A tyrosine sits midway along a β-strand of the target, an alpha/beta hydrolase from an unclassified Dietzia, and that strand and its neighboring helices form the site for an 85-residue minibinder. Every structure and binding verdict here comes from computation, with no experimental measurement behind it.

Target sequence: SGTAPVERTGQGAAGRMTTTKSAARRRTPWQKVLLQPWPLRPRDVEARTRLAYGPDARATRFDLYTGRGTESIRGVVIHIHGGHFRAGGPSRESRAMLFDHALRGWAAISTTYHLSSTPEAGFPQHLVDVKRLIRWIRTEGPAHGIPADAPIVVAGSSAGAHIAMMTALTAGDPRFQPGFEDLDTSLAGAIGLYGYYGRLGAATKDLSDPVRHPAEGAPPIAIIHGTDDMYTPVKGSRRLVRHLRGGSSNPVVYAELPGAQHGFDAVQSARYLAVIAALRRFTEPLAGSGVMSPR

Starting binder sequence: MAKNTHYEAKLENGLLRITARNPGGSAPVKVLEKMLEAIEKVAKAEGVEVRPGDDPNTFEVDLSDKKDQDKLALKLLMAAALSDS

Predicted complex (target, then binder):
Amino acid sequence: SGTAPVERTGQGAAGRMTTTKSAARRRTPWQKVLLQPWPLRPRDVEARTRLAYGPDARATRFDLYTGRGTESIRGVVIHIHGGHFRAGGPSRESRAMLFDHALRGWAAISTTYHLSSTPEAGFPQHLVDVKRLIRWIRTEGPAHGIPADAPIVVAGSSAGAHIAMMTALTAGDPRFQPGFEDLDTSLAGAIGLYGYYGRLGAATKDLSDPVRHPAEGAPPIAIIHGTDDMYTPVKGSRRLVRHLRGGSSNPVVYAELPGAQHGFDAVQSARYLAVIAALRRFTEPLAGSGVMSPR
Amino acid sequence: MAKNTHYEAKLENGLLRITARNPGGSAPVKVLEKMLEAIEKVAKAEGVEVRPGDDPNTFEVDLSDKKDQDKLALKLLMAAALSDS
């Protein structure tokens, strides 16, 4: 739903549709669900749910997925849910991606964060929450088999992609790390899926706008966006990619998916399976102690 | 992945365009050569041809007769992005 501060397309621009006959017969959301089964947790993926990374019983919890019999965790992938900063919950979007990584030796995390009535009212708390989860991983993760120096990749969907990119672009920024200002919150990589990448309201000024933070410290970043996304127009991803291109010393991988709409990671569709395969290829070289951000 | 190189894939009406650029402009020729080699290997296995685009940083692959265009486009993008390890 469109409560995020995002520019709506004009009436003339809203008519940008494919010219093929198949576009006129686009599948409804429920037809997509019927054709693509809801992702079930594989038998070889263990789950520990509602682990606490902070004191709030709803807002500072996460689900942890690991592969059964994993001897050495290779890294952490965190997924941050969408919902316009006011709704949503863990283990909803991108479940299949998390399970895929868990089966390949990653600790796969689906996290919550403090929700708010508007994006403006929630900033910067939701960003601080994710940084607090990173702190938990560095300090408490070893008790769960996660090496203290494990590479961390943060992924997000929709509003969660905003948080993921802000996390990537503000490593170590004390404004977003109250009480743990000295903690290294740098990431091995970040992933944005159909994200909103603009300012979260006038009162937040440039502080909430990802492109107003220096790109020079950005880790490798992958961004994937559907060209038909009616909730978060693709131009926001293009703007972010231009910013990263102008300053980042690390790779940026960007894909536009023709005909894809918002929420393409909510079910295990053929399209999303292709995205998962691409994301796996993106994260594989980031595994291990070869994190590029310290250099 | 090559330092400072940004890889983009856009698929329109079955035509895939893959572009590599550095922050200051064109990608180095060595990066583009490795990228082309990696893309051609995947394209040959899938029975499609690679051709130059309008821009020296861009390669085109016609996927219009392929059923799983998104899958192949993303596979080609990642082959390009990982070509310089």

In the starting model, the binder's first strand pairs with the target strand around that tyrosine, Y254. The binder's second helix lies against the target helix that carries R271, A274, A278 and R281. Each step alters the current lead, meaning the best design so far, and is compared with it.

## Step 1: A9V

What happens when A9V puts a branched side chain in the binder's first strand?

Result: The variant is predicted to bind more weakly than the starting design, which remains the current lead. Binder A9 makes backbone hydrogen bonds with target Y254 and E256, whereas the valine variant cannot be placed reliably on the target. Valine usually suits strands, so the trouble may be its extra bulk where the two chains run close together.

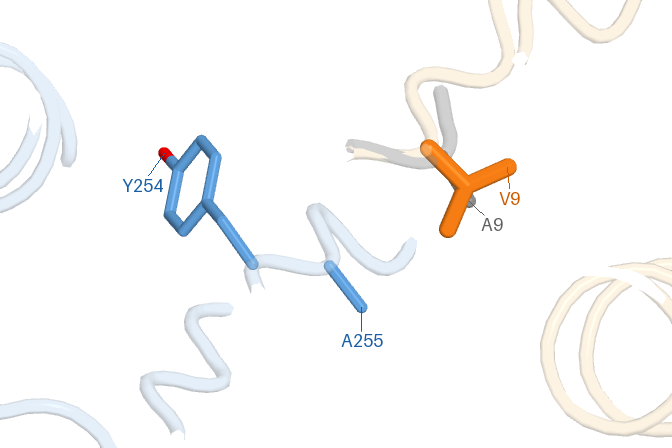
Binder substitution A9V beside target Y254 and A255, with the old side chain in gray, the new one in orange and target residues in blue. In every panel, a dashed line is a polar contact in that particular model; the discussion ignores those that don't recur across predictions.

## Step 2: T5Y and E8Q

How does the same binder strand respond to T5Y and E8Q together?

Result: The pair ranks lower and is dropped. In the current lead, binder T5 pairs its backbone with target V252, and binder E8 rests against target Y254. The variant has no dependable modelled position, so its contacts are unknown. Either the larger ring at position 5 or the lost charge at position 8 could be responsible, and this step cannot separate them.

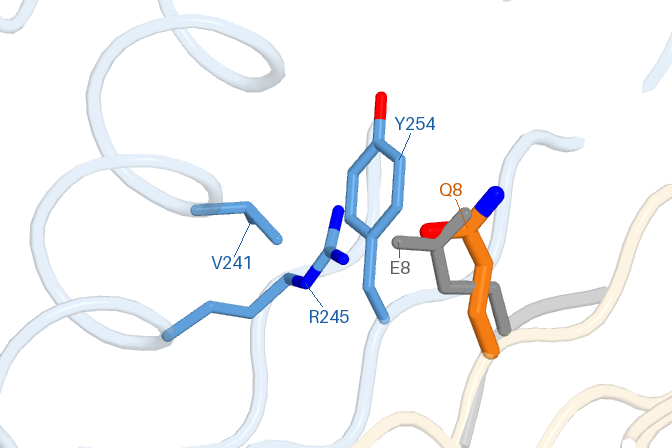
Binder substitution E8Q with target V241, R245 and Y254.

## Step 3: L74Q

What does L74Q, a polar replacement in the binder's second helix, do to the interface?

Result: Predicted binding is weaker, and leucine stays. Binder L74 nestles among target L257, A274, V275 and A278, all nonpolar. With glutamine, the model settles on no convincing complex. A likely reason is that an amide buried in this patch would give up water without finding good hydrogen-bond partners.

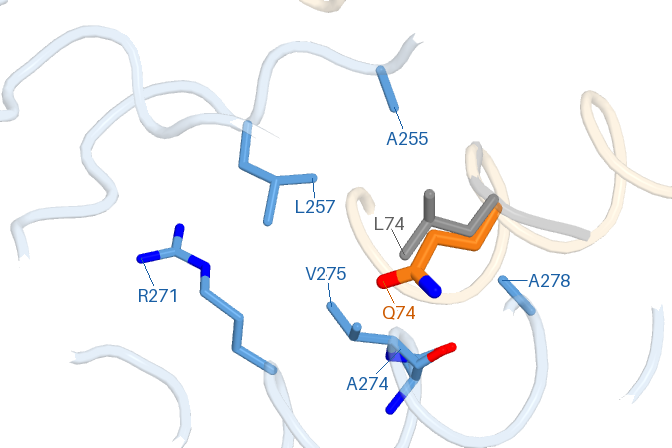
Binder substitution L74Q, overlaid on the earlier design's pose, among target A255, L257, R271, A274, V275 and A278.

## Step 4: L77P

One turn along the binder helix, what is the effect of L77P?

Result: This substitution is inferior by the score and is set aside. Binder L77 leans on target V253, while the proline variant's placement is uncertain. Proline lacks the backbone NH needed for helical hydrogen bonding, so it may distort the helix as well as lose leucine's fit against the target.

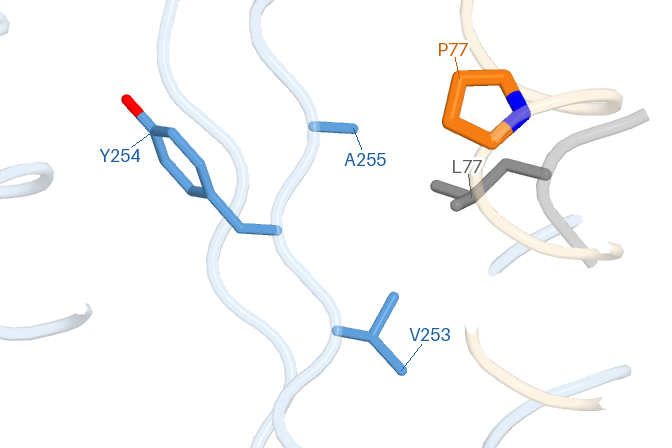
Binder substitution L77P next to target V253, Y254 and A255.

## Step 5: L82D

What follows when L82D places a negative charge near the end of the binder's second helix?

Result: The design is predicted to bind more tightly and becomes the current lead. Binder L82 simply lies against target R281, but D82 forms a salt bridge with it. Aspartate plausibly suits the spot because it complements the arginine's charged tip.

Contacts also appear elsewhere. Binder H6 hydrogen-bonds to the backbone of target S248 and N250, and binder E8 forms a salt bridge with target R245, so the gain may not be entirely local.

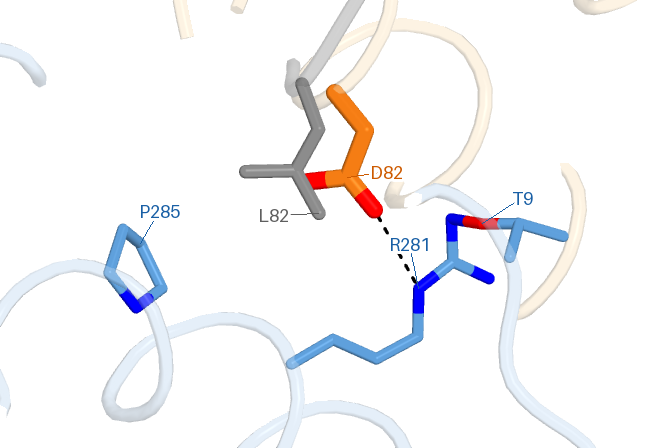
Binder substitution L82D with target T9, R281 and P285.

## Step 6: A9V

With D82 in place, how does the binder take the strand substitution A9V?

Result: It ranks far lower than the current lead, so alanine is retained. Binder A9 still joins its backbone to target Y254 and E256, and the valine version again yields no trustworthy arrangement. Crowding remains a possible cause, though there are no new contacts to confirm it.

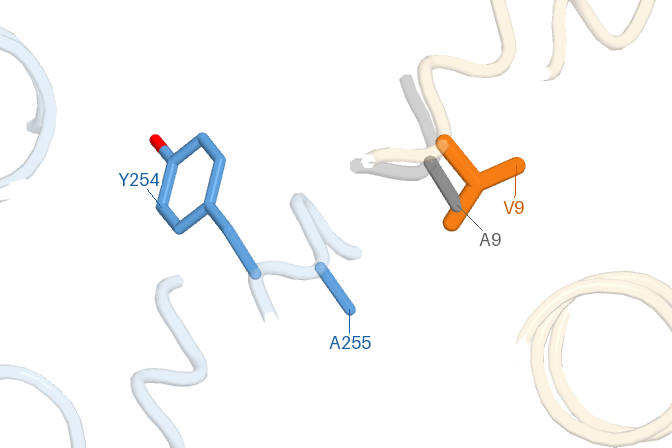
Binder substitution A9V alongside target Y254 and A255.

## Step 7: L77M

How does L77M fare, exchanging one nonpolar side chain for another in the binder's second helix?

Result: Predicted binding is much weaker, and the current lead stands. Binder L77 now touches target V253 and A255, while the methionine variant cannot be positioned with confidence. Methionine is comfortable in helices, so helix breaking is unlikely to explain both this loss and the one with proline. Together they suggest that leucine's particular shape matters here.

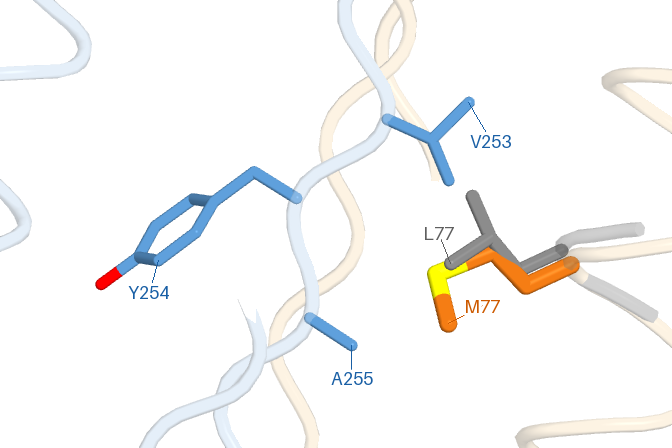
Binder substitution L77M, overlaid on the earlier design's pose, near target V253, Y254 and A255.

## Step 8: H6L and P23Y

What comes of combining H6L in the binder's first strand with P23Y in one of its loops?

Result: The combination is far inferior by the score and is not kept. Binder H6 sits against target R245 and V252 and hydrogen-bonds to the backbone of target S248 and N250. Binder P23 only grazes target R245 and S248. No reliable complex emerges for the variant. Leucine cannot make histidine's side-chain hydrogen bonds, which may matter, but a bulky tyrosine in the loop could also contribute.

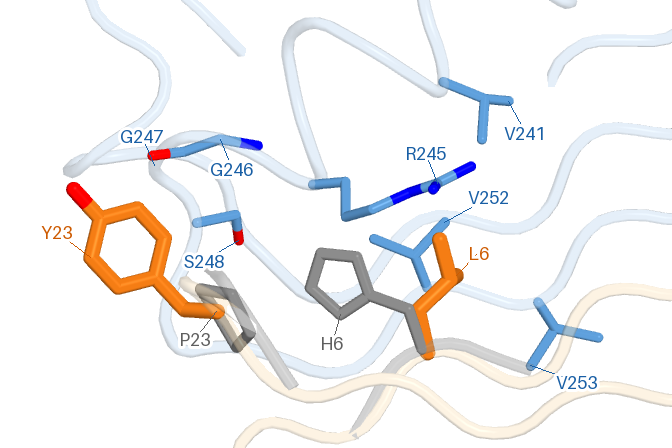
Binder substitutions H6L and P23Y, overlaid on the earlier design's pose, with target residues including R245, S248 and V252.

## Step 9: D70F

What happens when D70F trades an acid for an aromatic ring early in the binder's second helix?

Result: Predicted binding is stronger, and F70 joins D82 in the current lead. Binder D70 contacts target L257 and forms a salt bridge with target R271. Phenylalanine gives up that bridge but still touches both residues, and it also reaches target G259, A260, A274 and V275. Nearby, binder L11 gains contact with target L257. Covering this largely nonpolar surface appears to be worth more than the charge pair.

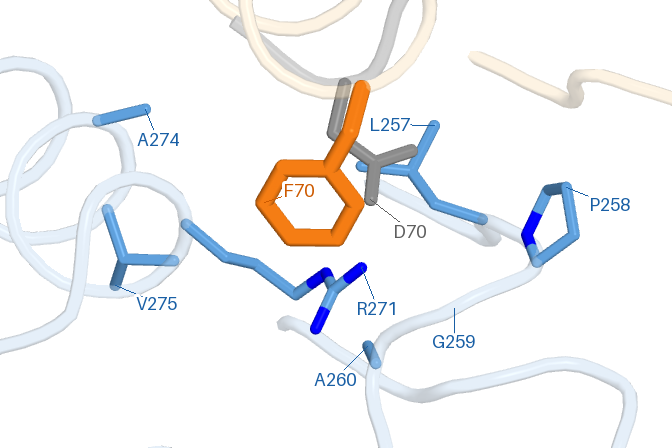
Binder substitution D70F among target L257, P258, G259, A260, R271, A274 and V275.

## Step 10: E12K and K71E

How do two charge reversals, E12K in the binder's first strand and K71E in its second helix, affect the design?

Result: The variant ranks higher, and both substitutions are carried forward. Binder position 12 has no lasting contact with the target as either residue, and position 71 rests on target A274 before and after. The contacts therefore do not explain the gain. Glutamate might be more welcome than lysine in the neighborhood of target R271, but neither substitution is tested alone, so neither can take the credit.

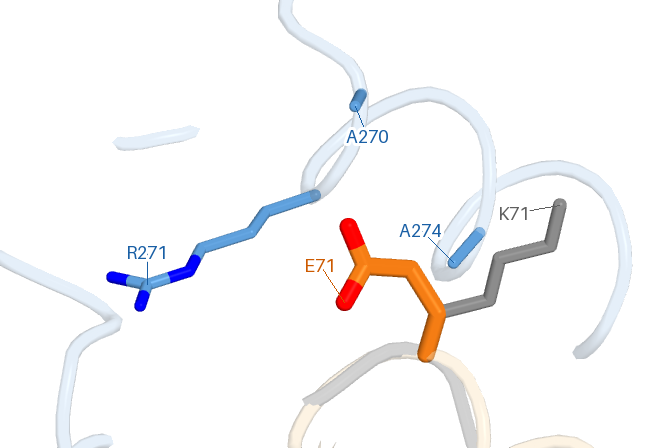
Binder substitution K71E near target A270, R271 and A274.

## Step 11: A9V

What does A9V do in a binder that now carries K12, F70, E71 and D82?

Result: This variant is predicted to bind much more weakly, and A9 stays. Here the model does show valine's contacts: it keeps alanine's backbone hydrogen bonds with target Y254 and E256 and also presses on target A255. An added contact is thus no guarantee of a better design. A snug space that valine strains would fit all three losses, although the contacts alone do not establish this.

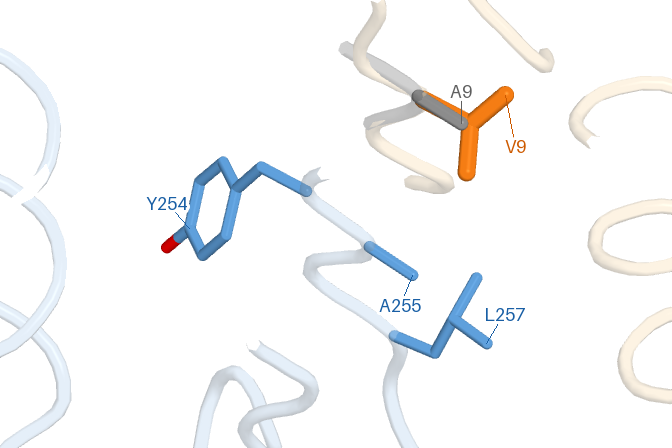
Binder substitution A9V with target Y254, A255 and L257.

## Step 12: P23D

What is the effect of P23D, which puts an acid in the binder loop near target R245?

Result: The substitution is inferior by the score, so proline remains. Binder P23 brushes target R245, S248 and S249, and D23 merely skims R245 and S248 without forming a salt bridge.

Elsewhere, binder N4 and T5 gain backbone hydrogen bonds with target S249 and V252, respectively, while binder H6 loses its bonds to the backbone of target S248 and N250. Proline's rigidity may help hold this region in a favorable arrangement. That would also fit the loss in step 8, where P23 and H6 change together.

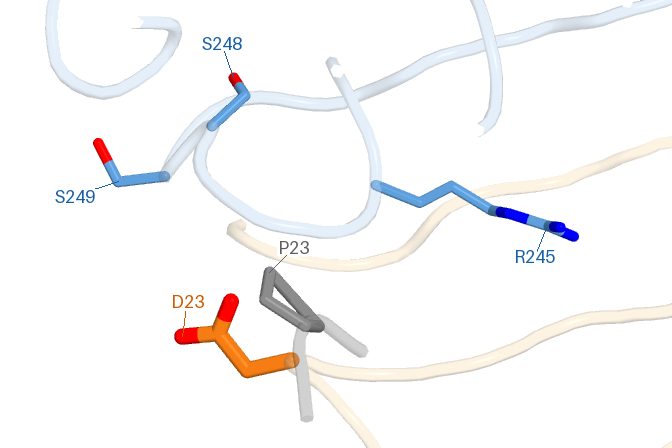
Binder substitution P23D beside target R245, S248 and S249.

## Step 13: K10R

How does K10R compare, keeping a positive charge on the binder's first strand?

Result: Predicted binding is essentially unchanged, and the current lead keeps lysine. Binder K10 lies against target E256 and close to the like charge of target R238. Arginine preserves both relationships and adds a salt bridge with E256, while binder R21 comes into contact with target R245. Repulsion between the nearby positive charges may offset what the bridge offers.

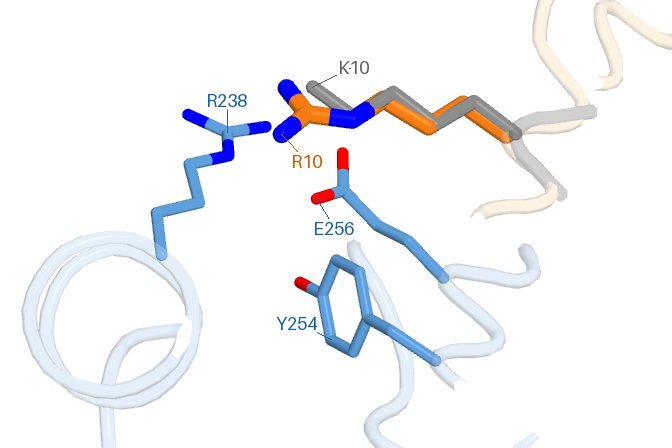
Binder substitution K10R with target R238, Y254 and E256.

## Step 14: K30S

What does K30S do in the binder's first helix?

Result: The variant ranks about level with the current lead and is not adopted. Neither lysine nor serine makes a persistent contact with the target, which probably explains why the exchange matters so little.

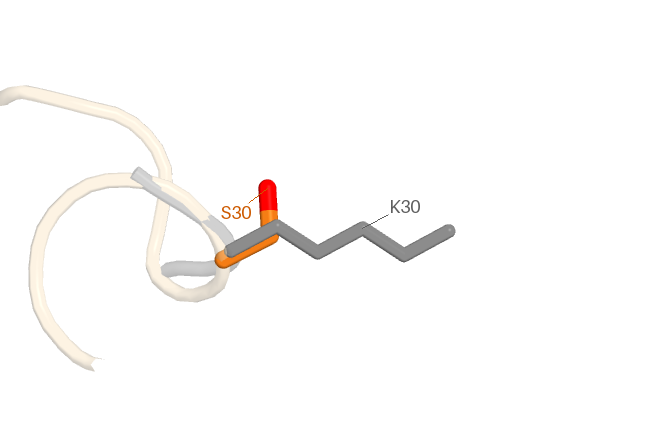
Binder substitution K30S, with no target residue close enough to be drawn.

## The overall best design

The design from step 10 is the best overall. It carries E12K, D70F, K71E and L82D, ranks far higher than the starting binder, and has a confidently predicted interface.

Final binder sequence: MAKNTHYEAKLKNGLLRITARNPGGSAPVKVLEKMLEAIEKVAKAEGVEVRPGDDPNTFEVDLSDKKDQFELALKLLMAAADSDS

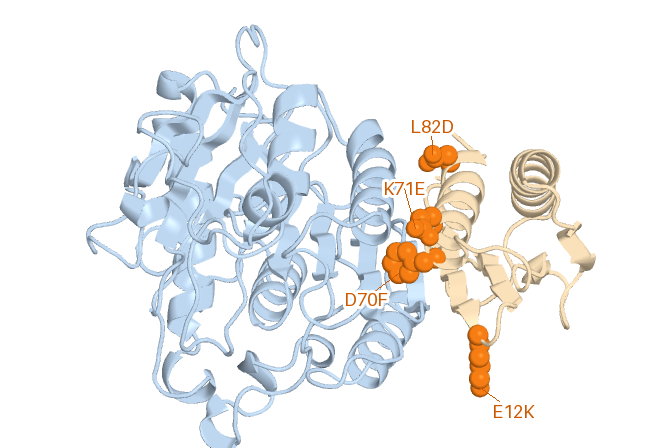
The whole final complex, with the target in pale blue, the binder in pale orange and the side chains that differ from the start as orange spheres.

## What does this target want from a binder?

The predictions favor a binder strand whose backbone pairs with target V252, Y254 and E256, here through binder Y7, A9 and L11. Small alanine is preferred to valine at position 9 in every background tried. Binder H6 supplies hydrogen bonds to the target loop, and binder E8 pairs with target R245, though neither is varied alone.

On the binder's second helix, the predictions favor a nonpolar face: an aromatic ring at 70 against target L257, A260 and V275, leucine at 74 on the adjoining hydrophobic patch, and leucine at 77 over target V253 and A255. Binder M78, never varied, extends that face to target F282. At its far end, an acid at binder position 82 complements target R281.

The substitutions to avoid, by these predictions, are valine at binder position 9, glutamine at 74, proline or methionine at 77, and aspartate at 23, along with the pairs T5Y with E8Q and H6L with P23Y. Salt bridges are best judged by their surroundings: gaining one at target R281 accompanies stronger predicted binding, adding one at target E256 makes little difference, and the one at target R271 is worth trading for broader nonpolar contact.